Researcher: The target is a PqqD family protein from Actinomycetaceae: MFSRKKNTGGVEGLKLSPSVSVIEGEQGTVLFDARRGEYYQVNELGLLIVRALAEGEDFASIVNRIVAAYEVTPQTATEDVTNFLLQVKDLGVVE

The starting binder is a nanobody: DVQLVESGGGLVQPGGSLRLSCAASESIISKNIMAWYRQGPGEQRELVAVILPNGEKLYADSVKGRFTISRDNAKNMVYLLMSNLRPEDTAVYYCNRVVGGPWGQGTQVTVSS

Here is the predicted structure of the unmutated complex.
Amino acid sequence: MFSRKKNTGGVEGLKLSPSVSVIEGEQGTVLFDARRGEYYQVNELGLLIVRALAEGEDFASIVNRIVAAYEVTPQTATEDVTNFLLQVKDLGVVE
Amino acid sequence: DVQLVESGGGLVQPGGSLRLSCAASESIISKNIMAWYRQGPGEQRELVAVILPNGEKLYADSVKGRFTISRDNAKNMVYLLMSNLRPEDTAVYYCNRVVGGPWGQGTQVTVSS
Repeated sequence: MFSRKKNTGGVEGLKLSPSVSVIEGEQGTVLFDARRGEYYQVNELGLLIVRALAEGEDFASIVNRIVAAYEVTPQTATEDVTNFLLQVKDLGVVE
Repeated sequence: DVQLVESGGGLVQPGGSLRLSCAASESIISKNIMAWYRQGPGEQRELVAVILPNGEKLYADSVKGRFTISRDNAKNMVYLLMSNLRPEDTAVYYCNRVVGGPWGQGTQVTVSS
């Protein structure tokens, strides 16, 4: 994946869609898109990323959080955050 | 294991109303995020209404203003009051915890003239 790929539609500056709510239950977390009636279960990593977006954190801060929390390389964290954000962008969860 | 049994579905004309009920086998309604889902023919299951333990409610835009989720913690019941029903509301309706165990049989709602 090229670093300049999709700069106009990249993962930097993304925020949660206003139609999306984060619903944290005892057995897991669901993102609910009220506009589409769609729901998506997210794991612990996904929840961390989504909470950080809701708090207004930028891409680099999210990556640094992941590196610290999971003891992974910055390259691995960057790939994981990028892939997650691209996925949820395609779903309309972030914009 | 918790069992959830849906009831109250039926055949109704457009503009009609129904109240769906969800009975839980254990006292879980007050402590869990409870939801109603529906699945139309050939469609993916969609989430239509949510009620949080603090009583806050969320709705899909497609049903907002027409459907009301509620609960009765003493009876261990969740309800969905559906008003102004439309043909596109035709589906099997399920209740469950927002992240929960297996699905019940559901209750069929058919809106047809």

Where do they meet?

Modeller: Mainly on the target's strands, around I23, F32 and Y39, and on nearby loops. Binder I33 in CDR1, V50 and L58 in CDR2, and V98 in CDR3 gather around target I23. In the binder's framework, Y37 meets target Y39, L47 meets target F32 and Y39, and D61 meets target A34 and R35. Numbering is sequential along each chain, not by an antibody scheme. All structures and binding effects here are computed, and none has been tested experimentally.

Researcher: The first trial is R97Y in CDR3, where the arginine only grazes target Q27. What happens?

Modeller: The change is predicted to improve binding, and this design becomes the incumbent. The tyrosine also just grazes target Q27, so the contacts do not explain the gain.

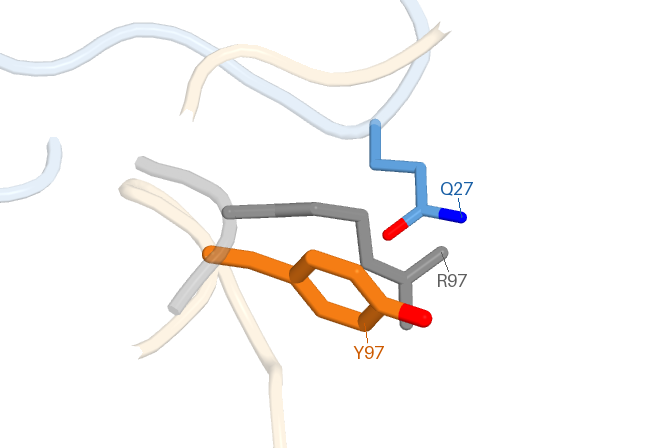
Binder R97Y beside target Q27, with the old side chain gray, the new one orange and the target blue. Here and below, any dashes link polar atoms that lie close in one sampled model; the text goes by what most predictions agree on, which may be fewer bonds.

Researcher: What about L58N+V99I? Binder L58 rests on target I23 and F32, and V99 on target Q27 and G28.

Modeller: The pair greatly underperforms the incumbent in silico. No reliable binding pose emerges. A polar asparagine may suit the hydrophobic patch poorly, or isoleucine may crowd its neighbours, but the effects cannot be separated.

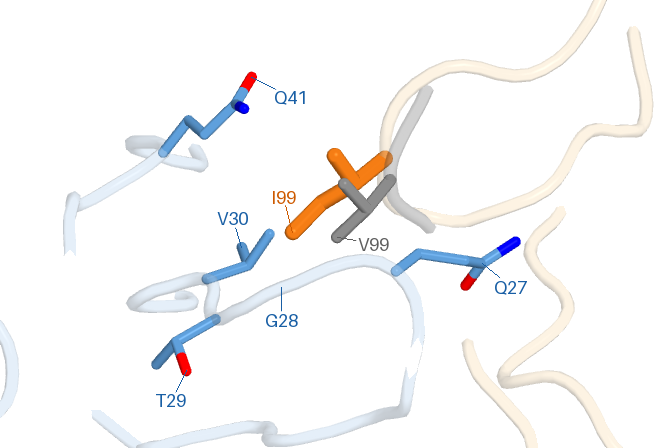
Binder V99I with target Q27, G28 and V30.

Researcher: In V50I+Y59F, the valine touches target I23, while the CDR2 tyrosine brushes target F32 and A34. How does that fare?

Modeller: Predicted binding is about the same, so the incumbent stays. Binder I50 reaches target F32 as well as I23, and F59 keeps the tyrosine's faint contacts. The hydroxyl appears dispensable in this pairing.

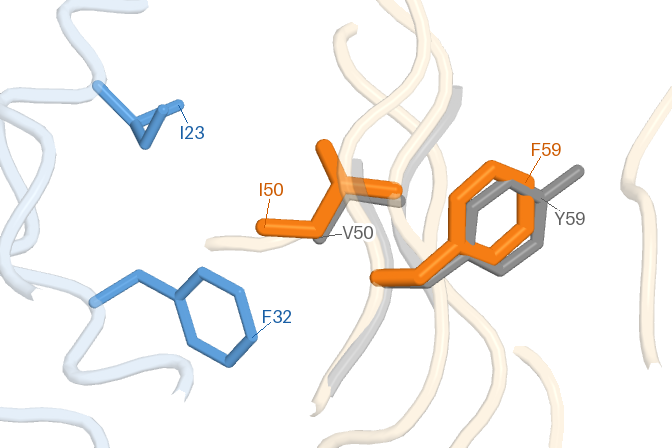
Binder V50I+Y59F with target I23 and F32.

Researcher: And V50I alone, replacing that same valine against target I23?

Modeller: It runs level with the incumbent in silico and is not kept. Isoleucine again adds contact with target F32. Binder L47 and L58 already touch that ring, so there may be little left to gain by covering it further.

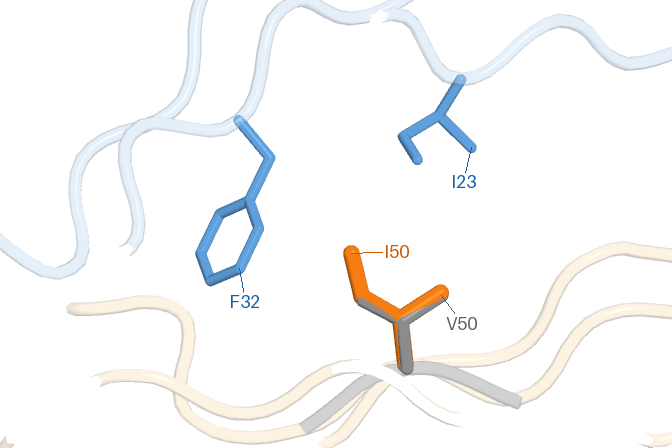
Binder V50I with target I23 and F32.

Researcher: Y59E+V99I alters the tyrosine skimming target F32 and A34 and the valine against target Q27 and G28. What follows?

Modeller: Together they are predicted to impair binding severely. The complex has no dependable arrangement. Both designs containing V99I fare badly, which casts suspicion on it, but a new negative charge near target F32 could also be costly.

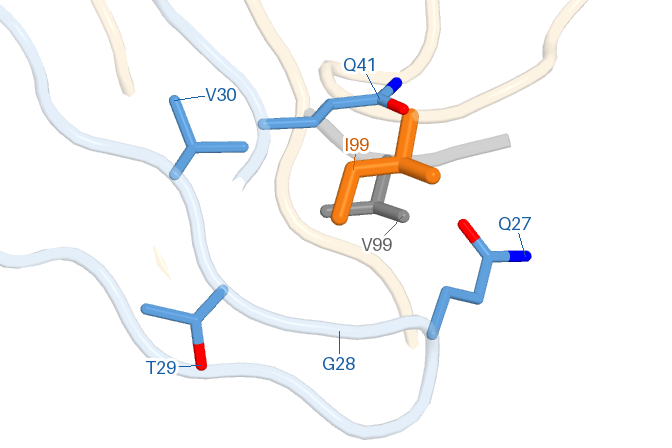
Binder V99I near target Q27, G28 and T29.

Researcher: How about I33L+Y97Q? Binder I33 lies against target I23, and Y97 lightly touches target Q27.

Modeller: This design underperforms in silico. Binder L33 keeps target I23 and adds G25, while Q97 stays in faint contact with target Q27. The cost could come from leucine's different branching, from giving up the tyrosine, or from both.

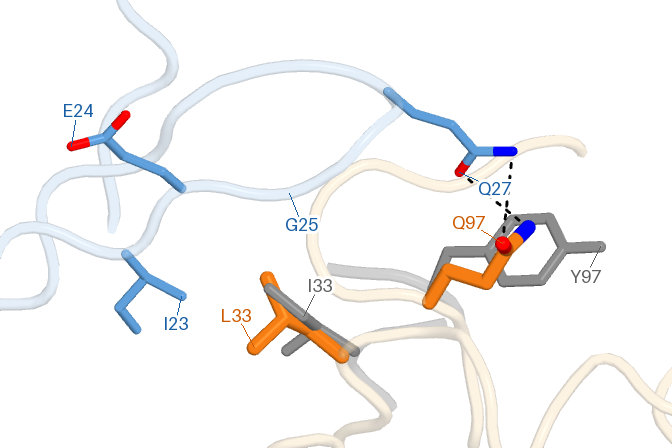
Binder I33L+Y97Q with target I23, G25 and Q27.

Researcher: What does I33H do in place of the isoleucine on target I23?

Modeller: It is predicted to impair binding. Histidine contacts target I23 and E24 and even hydrogen bonds to the E24 backbone. That bond may not repay the cost of taking a polar ring out of water and setting it against a hydrophobic side chain.

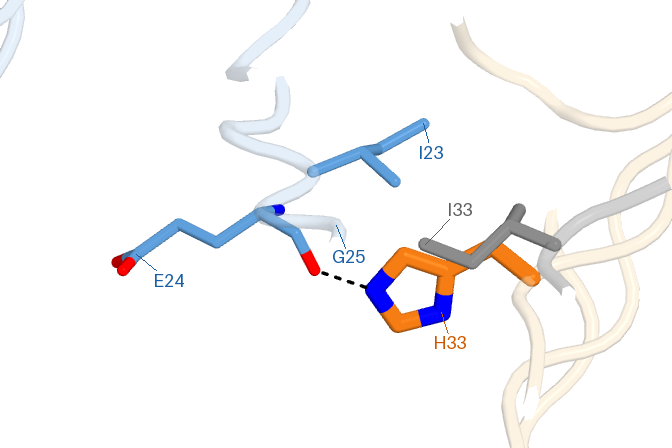
Binder I33H with target I23, E24 and G25.

Researcher: V99A shortens the side chain that meets target Q27 and G28. What is the result?

Modeller: There is essentially no change in predicted binding, and the incumbent keeps its valine. Alanine retains both contacts, and binder Y97 now sits more firmly against target Q27. Valine's extra methyl groups seem unnecessary here.

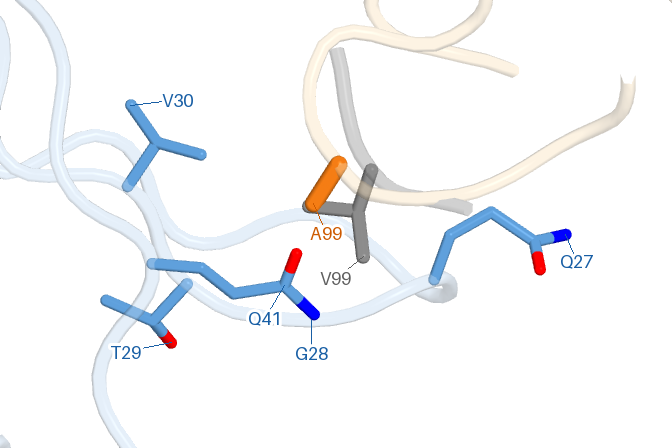
Binder V99A with target Q27, G28 and V30.

Researcher: V50L+V99L replaces the valine on target I23 and the one on target Q27 and G28. How does it compare?

Modeller: In silico it underperforms by a wide margin. No convincing pose is found, so new contacts cannot be read. Leucine reaches farther than valine and might be hard to accommodate at either position.

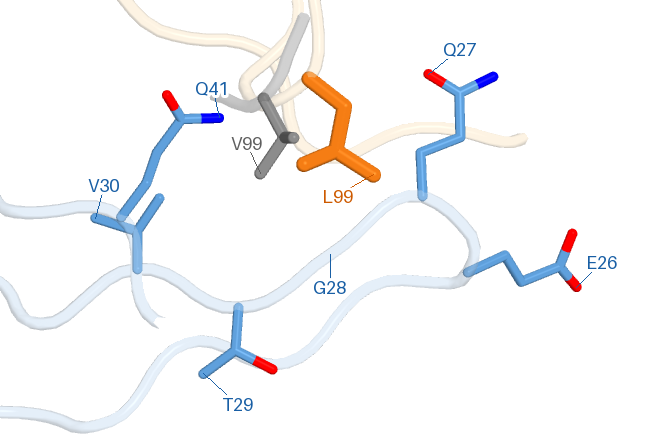
Binder V99L laid onto the earlier design's pose, with target E26, Q27 and G28.

Researcher: And L58Y, at the leucine spanning target I23 and F32?

Modeller: This single change is predicted to impair binding greatly. The nanobody no longer has a well-defined placement. A plausible reading is that the rigid, larger ring cannot fit the space leucine fills.

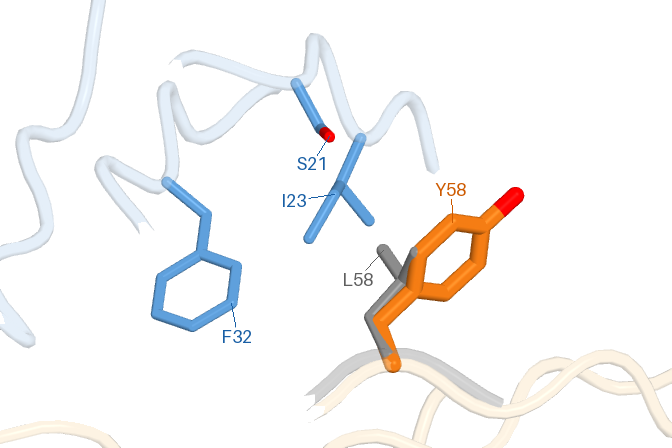
Binder L58Y laid onto the earlier design's pose, with target S21, I23 and F32.

Researcher: L58F+Y97S changes that leucine on target I23 and F32, plus the tyrosine grazing target Q27. What happens?

Modeller: The pair heavily underperforms in silico, again without a trustworthy pose. That is consistent with an aromatic ring fitting poorly at binder position 58 even without a hydroxyl, although losing Y97 may contribute.

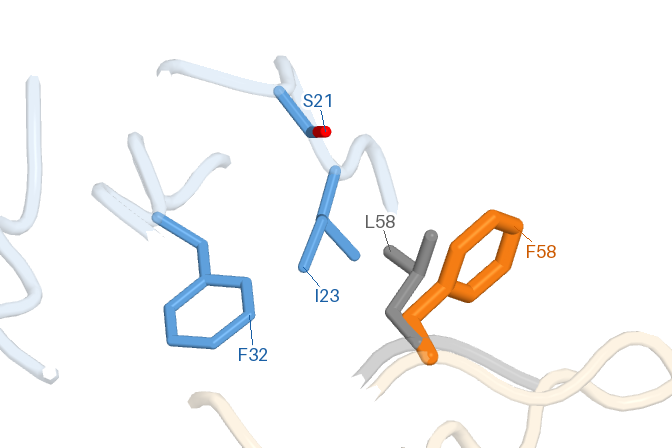
Binder L58F overlaid on the earlier design's pose, with target S21, I23 and F32.

Researcher: Binder G100 in CDR3 has no consistent contact with the target. What about G100Y?

Modeller: It is predicted to impair binding sharply. The tyrosine makes only a glancing contact with target Q41, which does not explain the loss. Glycine permits backbone angles that other residues disfavor, and the loop may depend on that freedom.

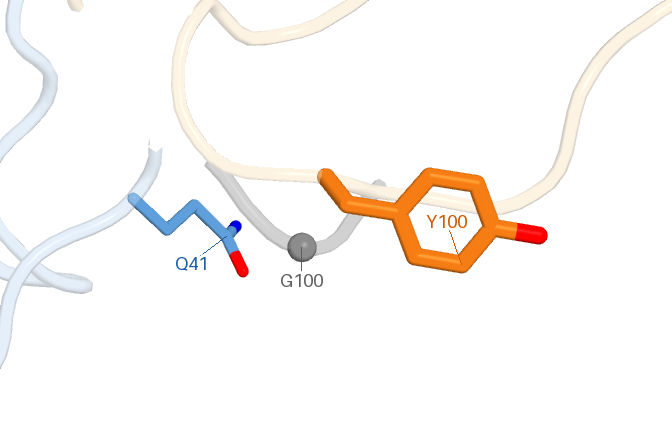
Binder G100Y with target Q41.

Researcher: How does V50W+Y59W do? The valine sits on target I23, and the tyrosine just reaches target F32 and A34.

Modeller: It underperforms badly in silico, and its placement on the target is unresolved. Tryptophan is much larger than the isoleucine and phenylalanine tolerated at these positions, so crowding at one or both is a reasonable guess.

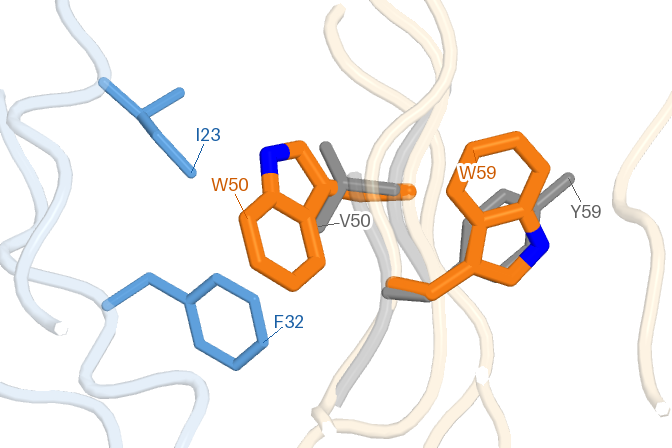
Binder V50W+Y59W laid onto the earlier design's pose, with target I23 and F32.

Researcher: What about L58T, where leucine contacts target I23 and F32?

Modeller: Threonine is predicted to impair binding, though less than tyrosine does. It keeps target F32 but loses I23. The shorter, more polar side chain apparently cannot bridge the patch.

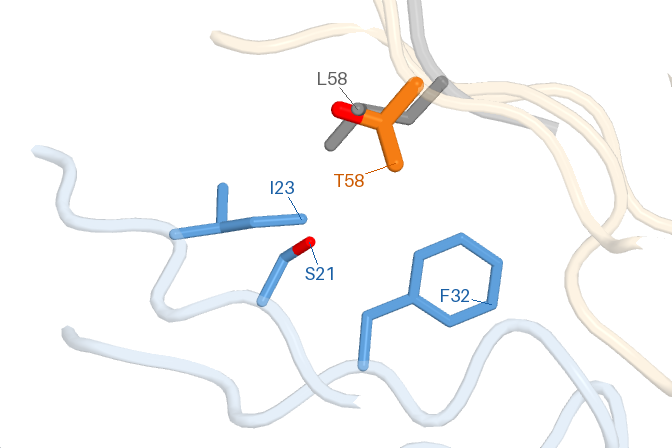
Binder L58T with target S21, I23 and F32.

Researcher: P53I+V99A changes a CDR2 proline with no lasting target contact and the valine on target Q27 and G28. How does it fare?

Modeller: It outperforms the incumbent in silico and takes its place, carrying both changes forward with R97Y. Binder I53 makes no lasting contact either, A99 touches only target G28, and Y97 settles against target Q27. Since V99A alone is neutral, P53I seems to matter, by itself or together with the alanine. Replacing proline may let CDR2 adjust its backbone, but the contacts do not establish that.

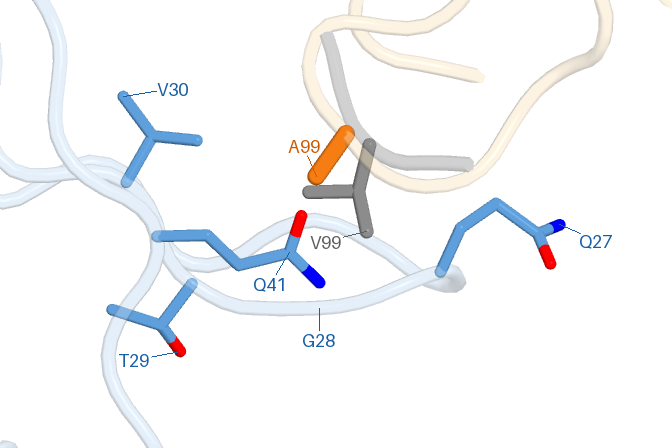
Binder V99A near target Q27, G28 and T29.

Researcher: On that incumbent, what does A99L do to the alanine's fit against target G28?

Modeller: It is predicted to impair binding drastically, leaving no reliable pose. Here the change at binder position 99 is isolated. With alanine and valine tolerated, and every design carrying leucine or isoleucine there faring badly, space beside target G28 is probably tight.

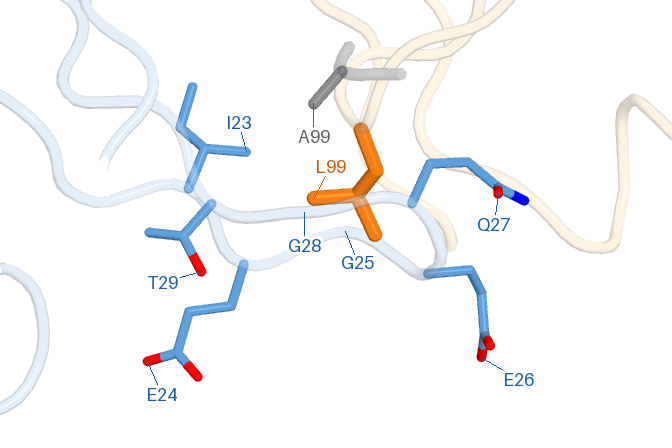
Binder A99L laid onto the earlier design's pose, with target G25, E26, Q27 and G28.

Researcher: Which design is best overall?

Modeller: R97Y+P53I+V99A, which far outperforms the starting nanobody in silico, with moderate confidence in its modelled interface: DVQLVESGGGLVQPGGSLRLSCAASESIISKNIMAWYRQGPGEQRELVAVILINGEKLYADSVKGRFTISRDNAKNMVYLLMSNLRPEDTAVYYCNYVAGGPWGQGTQVTVSS

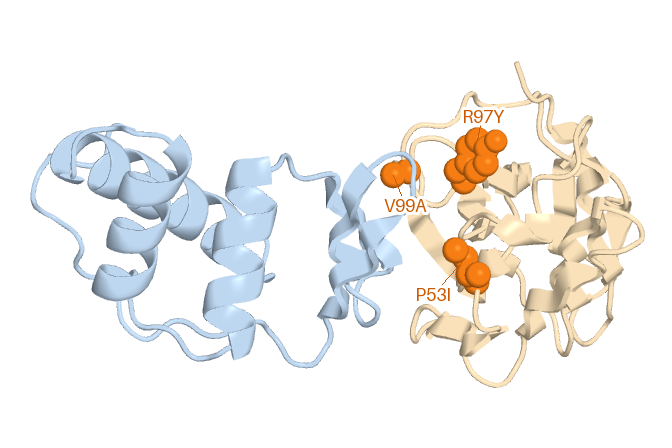
The whole final complex, with the target pale blue, the binder pale orange and the side chains of R97Y+P53I+V99A as orange spheres.

Researcher: So what does this target want from a binder?

Modeller: The predictions favor medium-sized aliphatic side chains around target I23 and F32: isoleucine at binder position 33, valine or isoleucine at 50, and leucine at 58. Binder V98 also contacts target I23, while Y37 and L47 cover target Y39. Backbone hydrogen bonds join binder L47 to target G37 and binder D61 to target A34. Those framework positions and V98 are never varied, so their preferences remain open.

Near target Q27 and G28, the predictions favor tyrosine at binder position 97, a small residue at 99 and the existing glycine at 100. Away from the contacts, they favor isoleucine at 53, seen only alongside A99. They argue against histidine at 33, aromatic or short polar residues at 58, anything larger than valine at 99, and tyrosine at 100. On this surface, a side chain's fit appears to matter more than the extra contacts it makes.